Recognition of toxin RelG by a designed nanobody

The nanobody covered a surface of toxin RelG where a β-strand near the amino terminus lies beside helices. The strand offered backbone hydrogen bonds and charged side chains, and the helices offered a nonpolar patch bordered by charges. All structures and binding effects described here were computed, and none was measured.

Target sequence: MSGYELRITSSAAKSLMKLPRVEQKRIRTAVDALPADPRPHGVTKLSGTTDSYRIRVGNYRIVYTIDDGELIIVVVRIGHRKEVYNR

Starting nanobody: AVQLQASGGGFVQPGGSLRLSCAASGFNTSDITIGWFRQAPGKEREFVSAILWALGWTYYADSVKGRFTISRDNSKNTVYLQMNSLRAEDTATYYCAAVRLYITKKAERYRYWGQGTQVTVSS

Binder CDR2 lay against the helices, while CDR3 paired with the strand and surrounded target Glu5 with polar groups. Each mutant was made from, and compared with, the best design so far, called the parent. Edited residues always belong to the binder.

Leu101Ile+Tyr102Arg altered a leucine that paired with the backbone of target Ile8 and touched Thr9, and a tyrosine resting on target Arg7. Per the model, the pair probably impaired recognition. Ile101 kept the backbone bond but lost target Thr9. Arg102 formed a salt bridge with target Glu5, yet sat near target Arg7, where repulsion may have outweighed that gain.

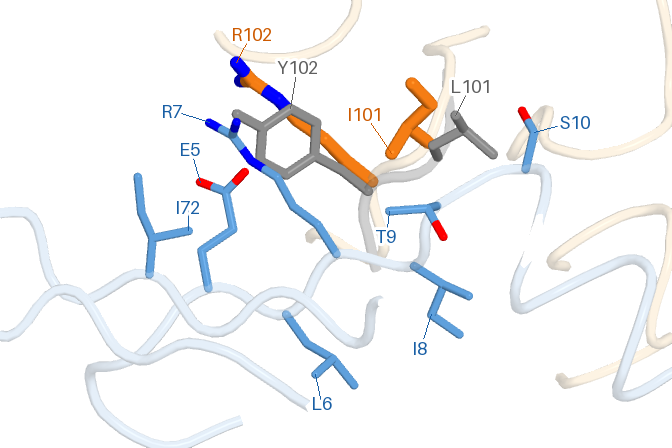
Leu101Ile+Tyr102Arg beside target Glu5, Arg7 and Ile8, with old side chains gray, new ones orange and target residues blue. Throughout, dashed lines are the polar contacts of just the one model drawn; the text goes by what most predictions agree on, which may be fewer bonds.

In Ala54Leu+Tyr102Leu+Lys106Arg+Arg111Asp, the old residues respectively grazed target Met17, rested on target Arg7, formed a salt bridge with target Glu5 and made no lasting contact. The predicted call was no difference. Leu54 reached target Ala13 and Met17, while Leu102 and Arg106 preserved the earlier contacts. Small gains and losses may have cancelled.

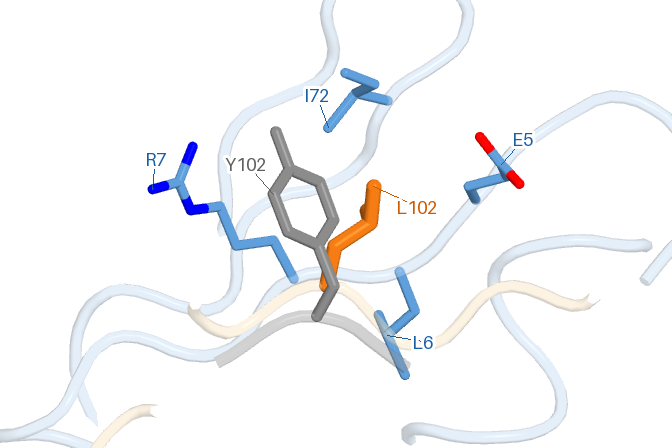
Tyr102Leu beside target Glu5 and Arg7.

Asp31Glu+Ala54Leu lengthened side chains that only brushed target Ser10 and Met17, respectively. The substitutions enhanced predicted affinity, and this mutant became the parent. Glu31 remained marginal, but Leu54 lay against target Ala13, Lys14 and Met17, suggesting that the gain came from burying more of the helix.

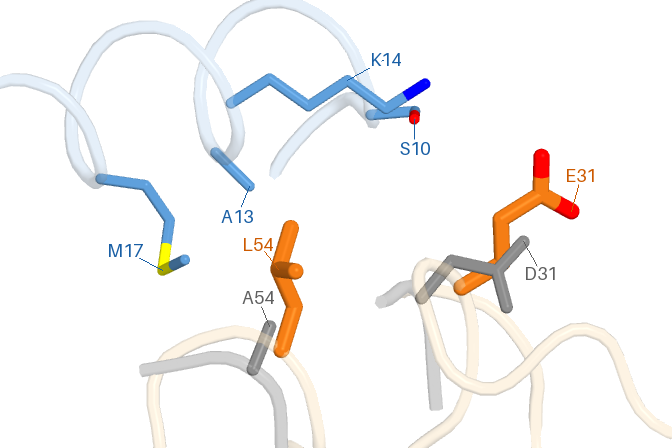
Asp31Glu+Ala54Leu beside target Ser10, Ala13, Lys14 and Met17.

Leu54Trp+Lys106Tyr replaced that leucine and the lysine paired with target Glu5. With both in place, the binder underperformed the parent in the model. Trp54 touched target Ile8 and Ala13 but left Lys14 and Met17, and Tyr106 met target Glu5 without a salt bridge. Either loss could have outweighed a new hydrogen bond from binder Glu31 to target Ser10.

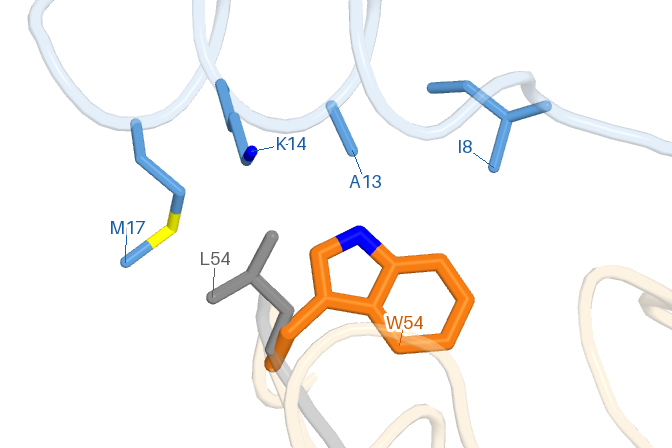
Leu54Trp beside target Ile8, Ala13, Lys14 and Met17.

Glu31His+Tyr102Trp changed the residues skimming target Ser10 and resting on target Arg7. It left the nanobody a roughly equal binder, as predicted. His31 hydrogen-bonded to the backbone of target Ser10 and touched Lys14, and Trp102 spread over target Glu5, Arg7 and Ile72, while binder Leu101 lost target Ser10. Wider coverage here apparently added little.

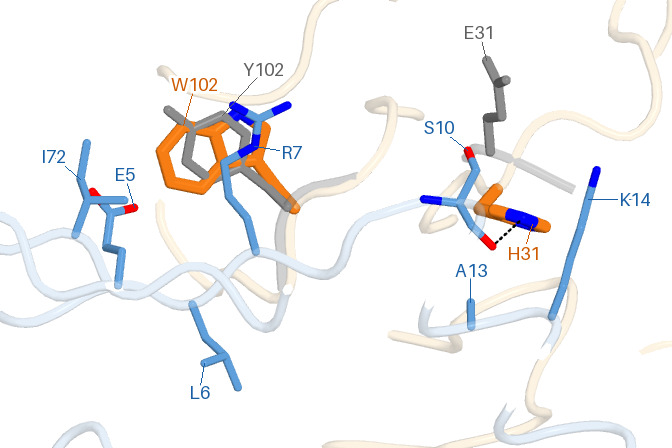
Glu31His+Tyr102Trp beside target Glu5, Arg7, Ser10, Lys14 and Ile72.

Tyr59His+Ile103Pro replaced a tyrosine hydrogen-bonded to target Asp32 and an isoleucine paired with the backbone of target Leu6. Set against the parent, its computed binding was far inferior. His59 bonded to target Arg28 instead, Pro103 lost contact, and the backbone bond from binder Leu101 to target Ile8 vanished too. Proline lacks an amide hydrogen and probably disrupted the strand pairing, although His59 may have contributed.

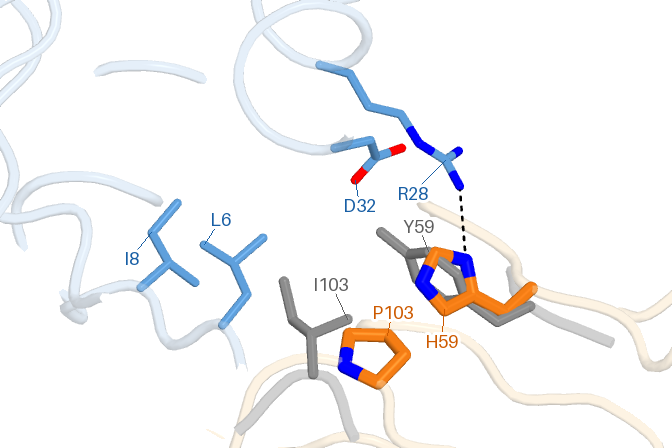
Tyr59His+Ile103Pro beside target Leu6, Ile8, Arg28 and Asp32.

In Leu55Val+Thr58Val+Tyr102Phe+Arg109Trp, the leucine had covered target Ala13, Leu16 and Met17, and the threonine backbone had bonded to target Arg28. The tyrosine had touched target Arg7, and the arginine had paired with target Glu5. Per the model, the edits probably impaired recognition. Val58 kept its bond and Phe102 broadened its contacts, but Val55 lost target Ala13 and Trp109 gave up the salt bridge. Those losses were the likely causes.

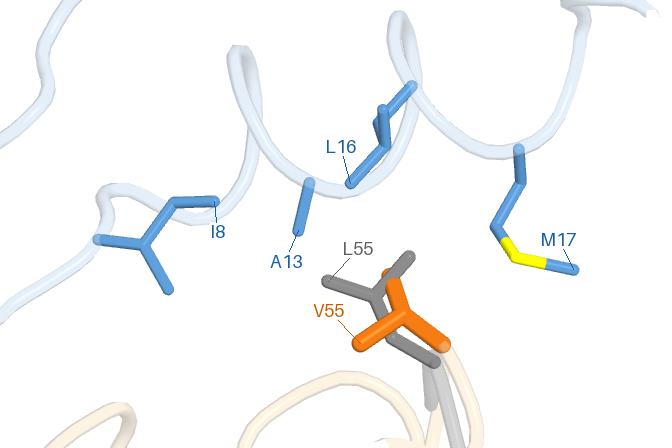
Leu55Val beside target Ala13, Leu16 and Met17.

Ile32Tyr+Lys106Arg changed a residue with no lasting contact and the lysine bridged to target Glu5. The predicted call was better, and both edits were carried forward. Tyr32 stayed off the target, Arg106 kept the salt bridge, and binder Leu101 gained packing against target Ile8. Loop positioning may have improved, but the contacts did not settle the cause, and Arg106 had earlier appeared in a neutral mutant.

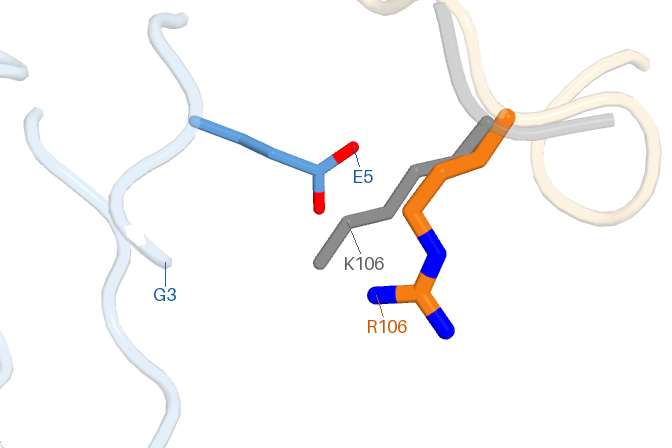
Lys106Arg beside target Gly3 and Glu5.

Tyr102Leu+Arg106Val replaced the tyrosine, now against target Glu5 and Arg7, and the new salt-bridging arginine. The substitutions reduced predicted affinity. Leu102 retained target Arg7, but Val106 scarcely reached target Glu5, making the missing charge pair the likeliest cause.

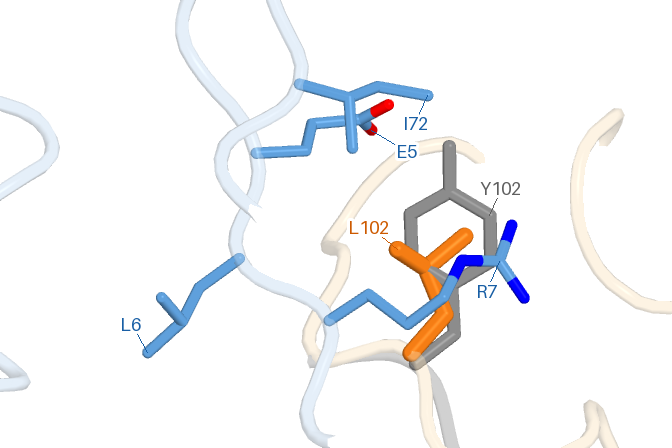
Tyr102Leu with target Glu5, Leu6, Arg7 and Ile72.

Glu31Asp+Tyr102Leu combined the same tyrosine edit with a shortening of the glutamate that grazed target Ser10 and Lys14. With these in place, the modelled binder about matched the parent. Asp31 hydrogen-bonded to target Ser10 and Leu102 held target Glu5 and Arg7, though some packing was lost elsewhere. An aromatic ring at binder position 102 seemed dispensable.

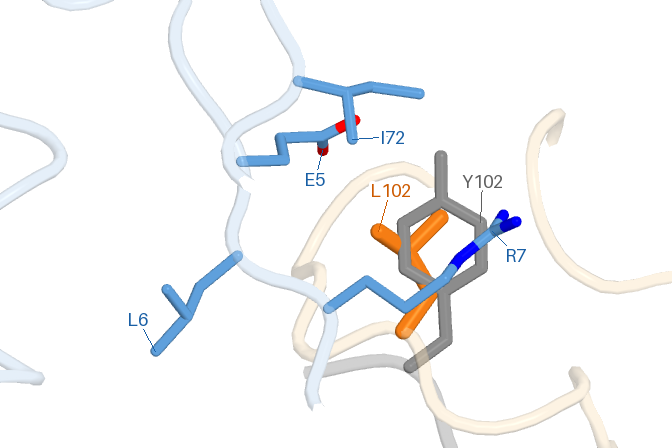
Tyr102Leu along target Glu5, Leu6 and Arg7.

Glu31Asp+Tyr102Ile altered the same glutamate and tyrosine, with the same starting contacts. It left the nanobody a far weaker predicted binder. Ile102 touched target Glu5 but not Arg7, and Asp31 only brushed target Ser10. Since this mutant differed from the preceding one only at position 102, isoleucine was implicated, perhaps because its β-branched shape fitted poorly against target Arg7.

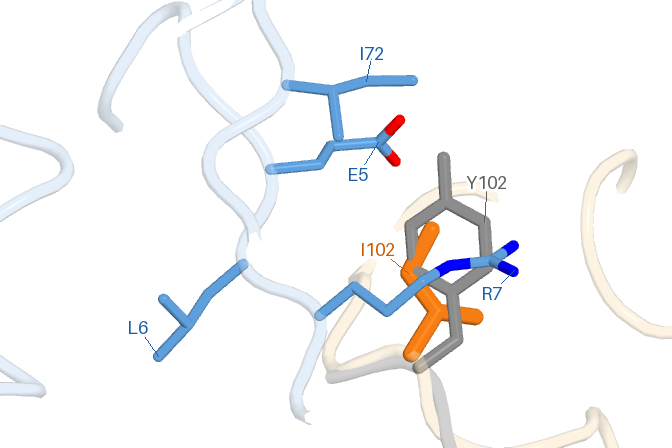
Tyr102Ile beside target Glu5 and Arg7.

Glu31Gln+Arg106His changed the glutamate near target Ser10 and the arginine paired with target Glu5. Against the parent, its computed binding was inferior. Gln31 gained a hydrogen bond to target Ser10, but His106 touched target Glu5 without a salt bridge. Histidine, shorter and mostly uncharged, was probably a poor substitute for arginine.

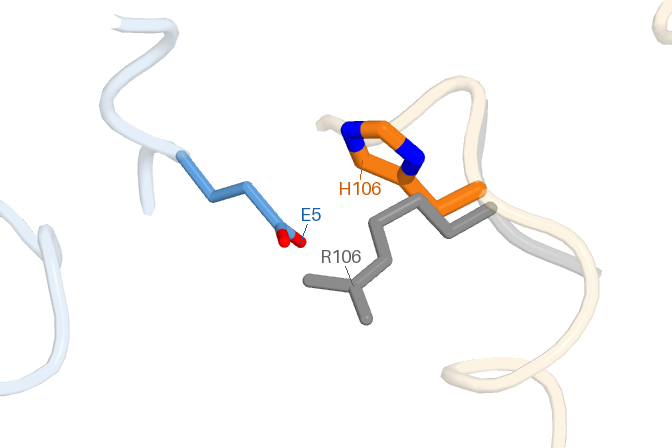
Arg106His beside target Glu5.

Tyr59Trp+Leu101Val+Ile103Tyr+Arg109His replaced the respective partners of target Asp32, Ile8, Leu6 and Glu5. Per the model, it probably impaired recognition severely. Trp59 moved to target Arg28, Val101 shifted to target Glu5 and Arg7, Tyr103 hardly met target Leu6, and His109 made no salt bridge. The backbone pairing was gone, suggesting that CDR3 had slipped, though no single edit could be blamed.

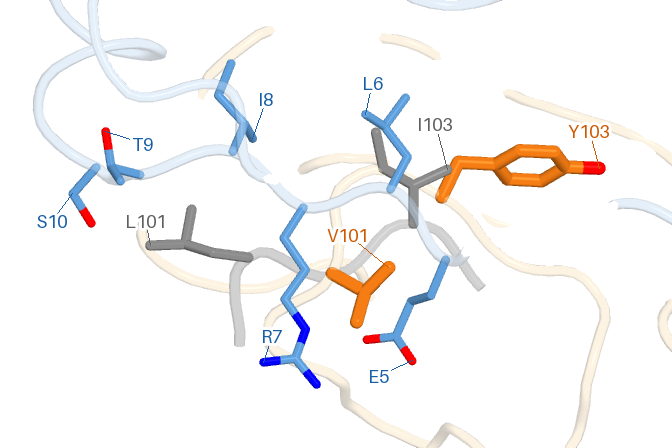
Leu101Val+Ile103Tyr beside target Glu5, Leu6, Arg7 and Ile8.

Leu54Asp+Arg106Tyr removed the leucine covering target Ala13, Lys14 and Met17 and the arginine bridged to target Glu5. The predicted call was far worse. Asp54 kept only target Met17, and Tyr106 touched target Glu5 without pairing charges. Placing a carboxylate on a largely nonpolar patch probably compounded the loss of the salt bridge.

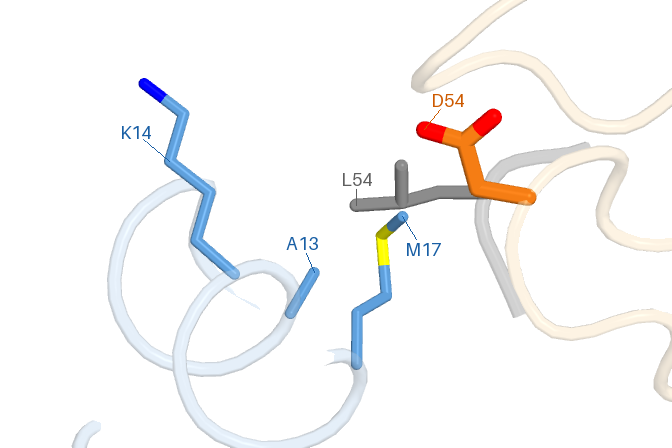
Leu54Asp beside target Ala13, Lys14 and Met17.

In Ser30Asn+Tyr102Leu+Thr104Ser+Ala107Pro, the serine and alanine had made no lasting contact, the tyrosine had covered target Glu5 and Arg7, and the threonine had hydrogen-bonded to target Glu5. The substitutions enhanced predicted affinity, giving a new parent. Leu102 and Ser104 preserved those contacts, while Asn30 and Pro107 stayed off the target. Binder Arg100 gained a backbone hydrogen bond to target Arg7, and binder Trp57 and Leu101 reached target Ile8 and Thr9, respectively. Proline may have steadied the loop, but its effect was not isolated.

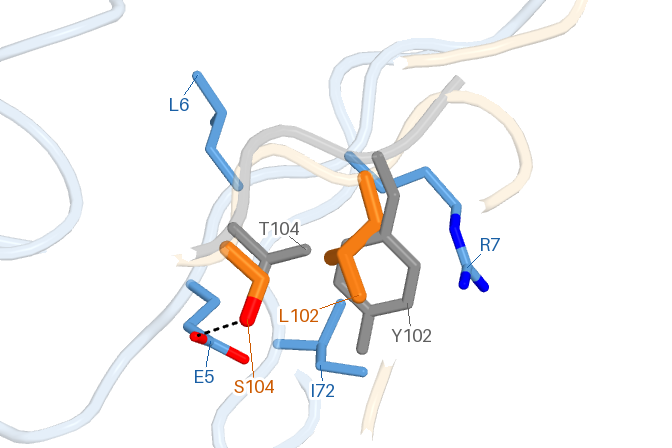
Tyr102Leu+Thr104Ser beside target Glu5 and Arg7.

Leu55Trp+Tyr59Gln+Leu101Lys+Arg109Tyr replaced the leucine on target Ala13, Leu16 and Met17, the partners of target Asp32 and Ile8, and the arginine now bridging target Glu5 and Glu70. With these in place, the binder was predicted to underperform the parent greatly. It could not be placed reliably on the target, so no contacts explained the result. Changing several anchors together was plausibly too disruptive.

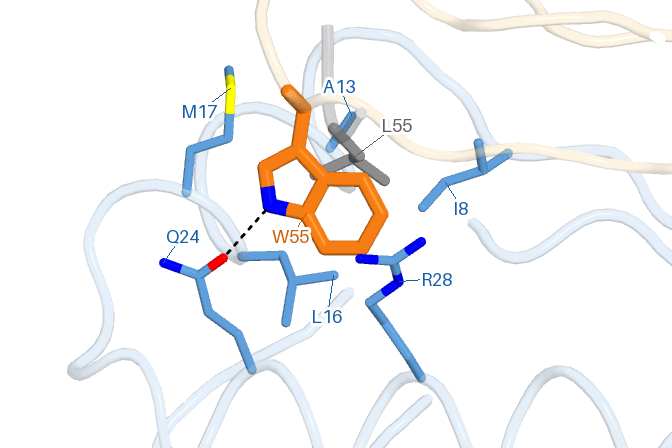
Leu55Trp with target Ala13, Leu16, Met17 and Arg28.

The best design overall was Ser30Asn+Asp31Glu+Ile32Tyr+Ala54Leu+Tyr102Leu+Thr104Ser+Lys106Arg+Ala107Pro. It was predicted to bind far better than the starting nanobody, through a confidently modelled interface.

Final sequence: AVQLQASGGGFVQPGGSLRLSCAASGFNTNEYTIGWFRQAPGKEREFVSAILWLLGWTYYADSVKGRFTISRDNSKNTVYLQMNSLRAEDTATYYCAAVRLLISKRPERYRYWGQGTQVTVSS

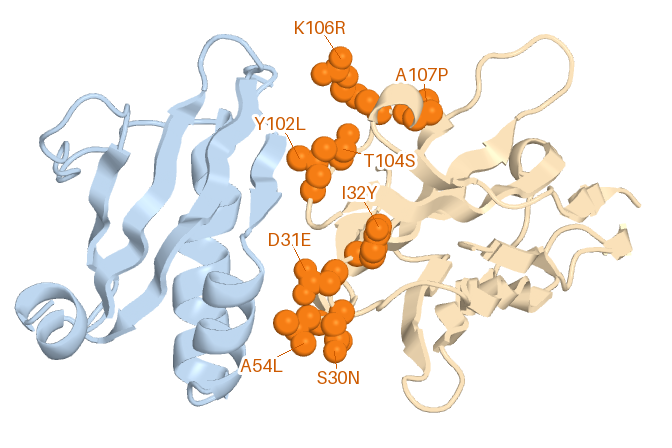
The final complex, with the target pale blue, the binder pale orange and side chains that differ from the start as orange spheres.

Along the RelG strand, the predictions favored binder Leu101 and Ile103, paired through their backbones with target Ile8 and Leu6. Between them, position 102 accepted leucine, tyrosine or tryptophan against target Arg7. Around target Glu5, they favored long, positive side chains at binder positions 106 and 109, with a small hydroxyl residue at 104. On the helices, the preferred designs had leucines at binder positions 54 and 55, retained Trp57 and Thr58 against target Arg28, and kept Tyr59 bonded to target Asp32. Binder position 31 was comparatively tolerant.

The predictions argued most clearly against isoleucine at binder position 102 and loss of the charge at 106. Proline at 103, arginine at 102, and aspartate or tryptophan at 54 also appeared in poorer designs, though always alongside other edits. Added peripheral hydrogen bonds did not rescue mutants that had given up a central salt bridge or the strand pairing.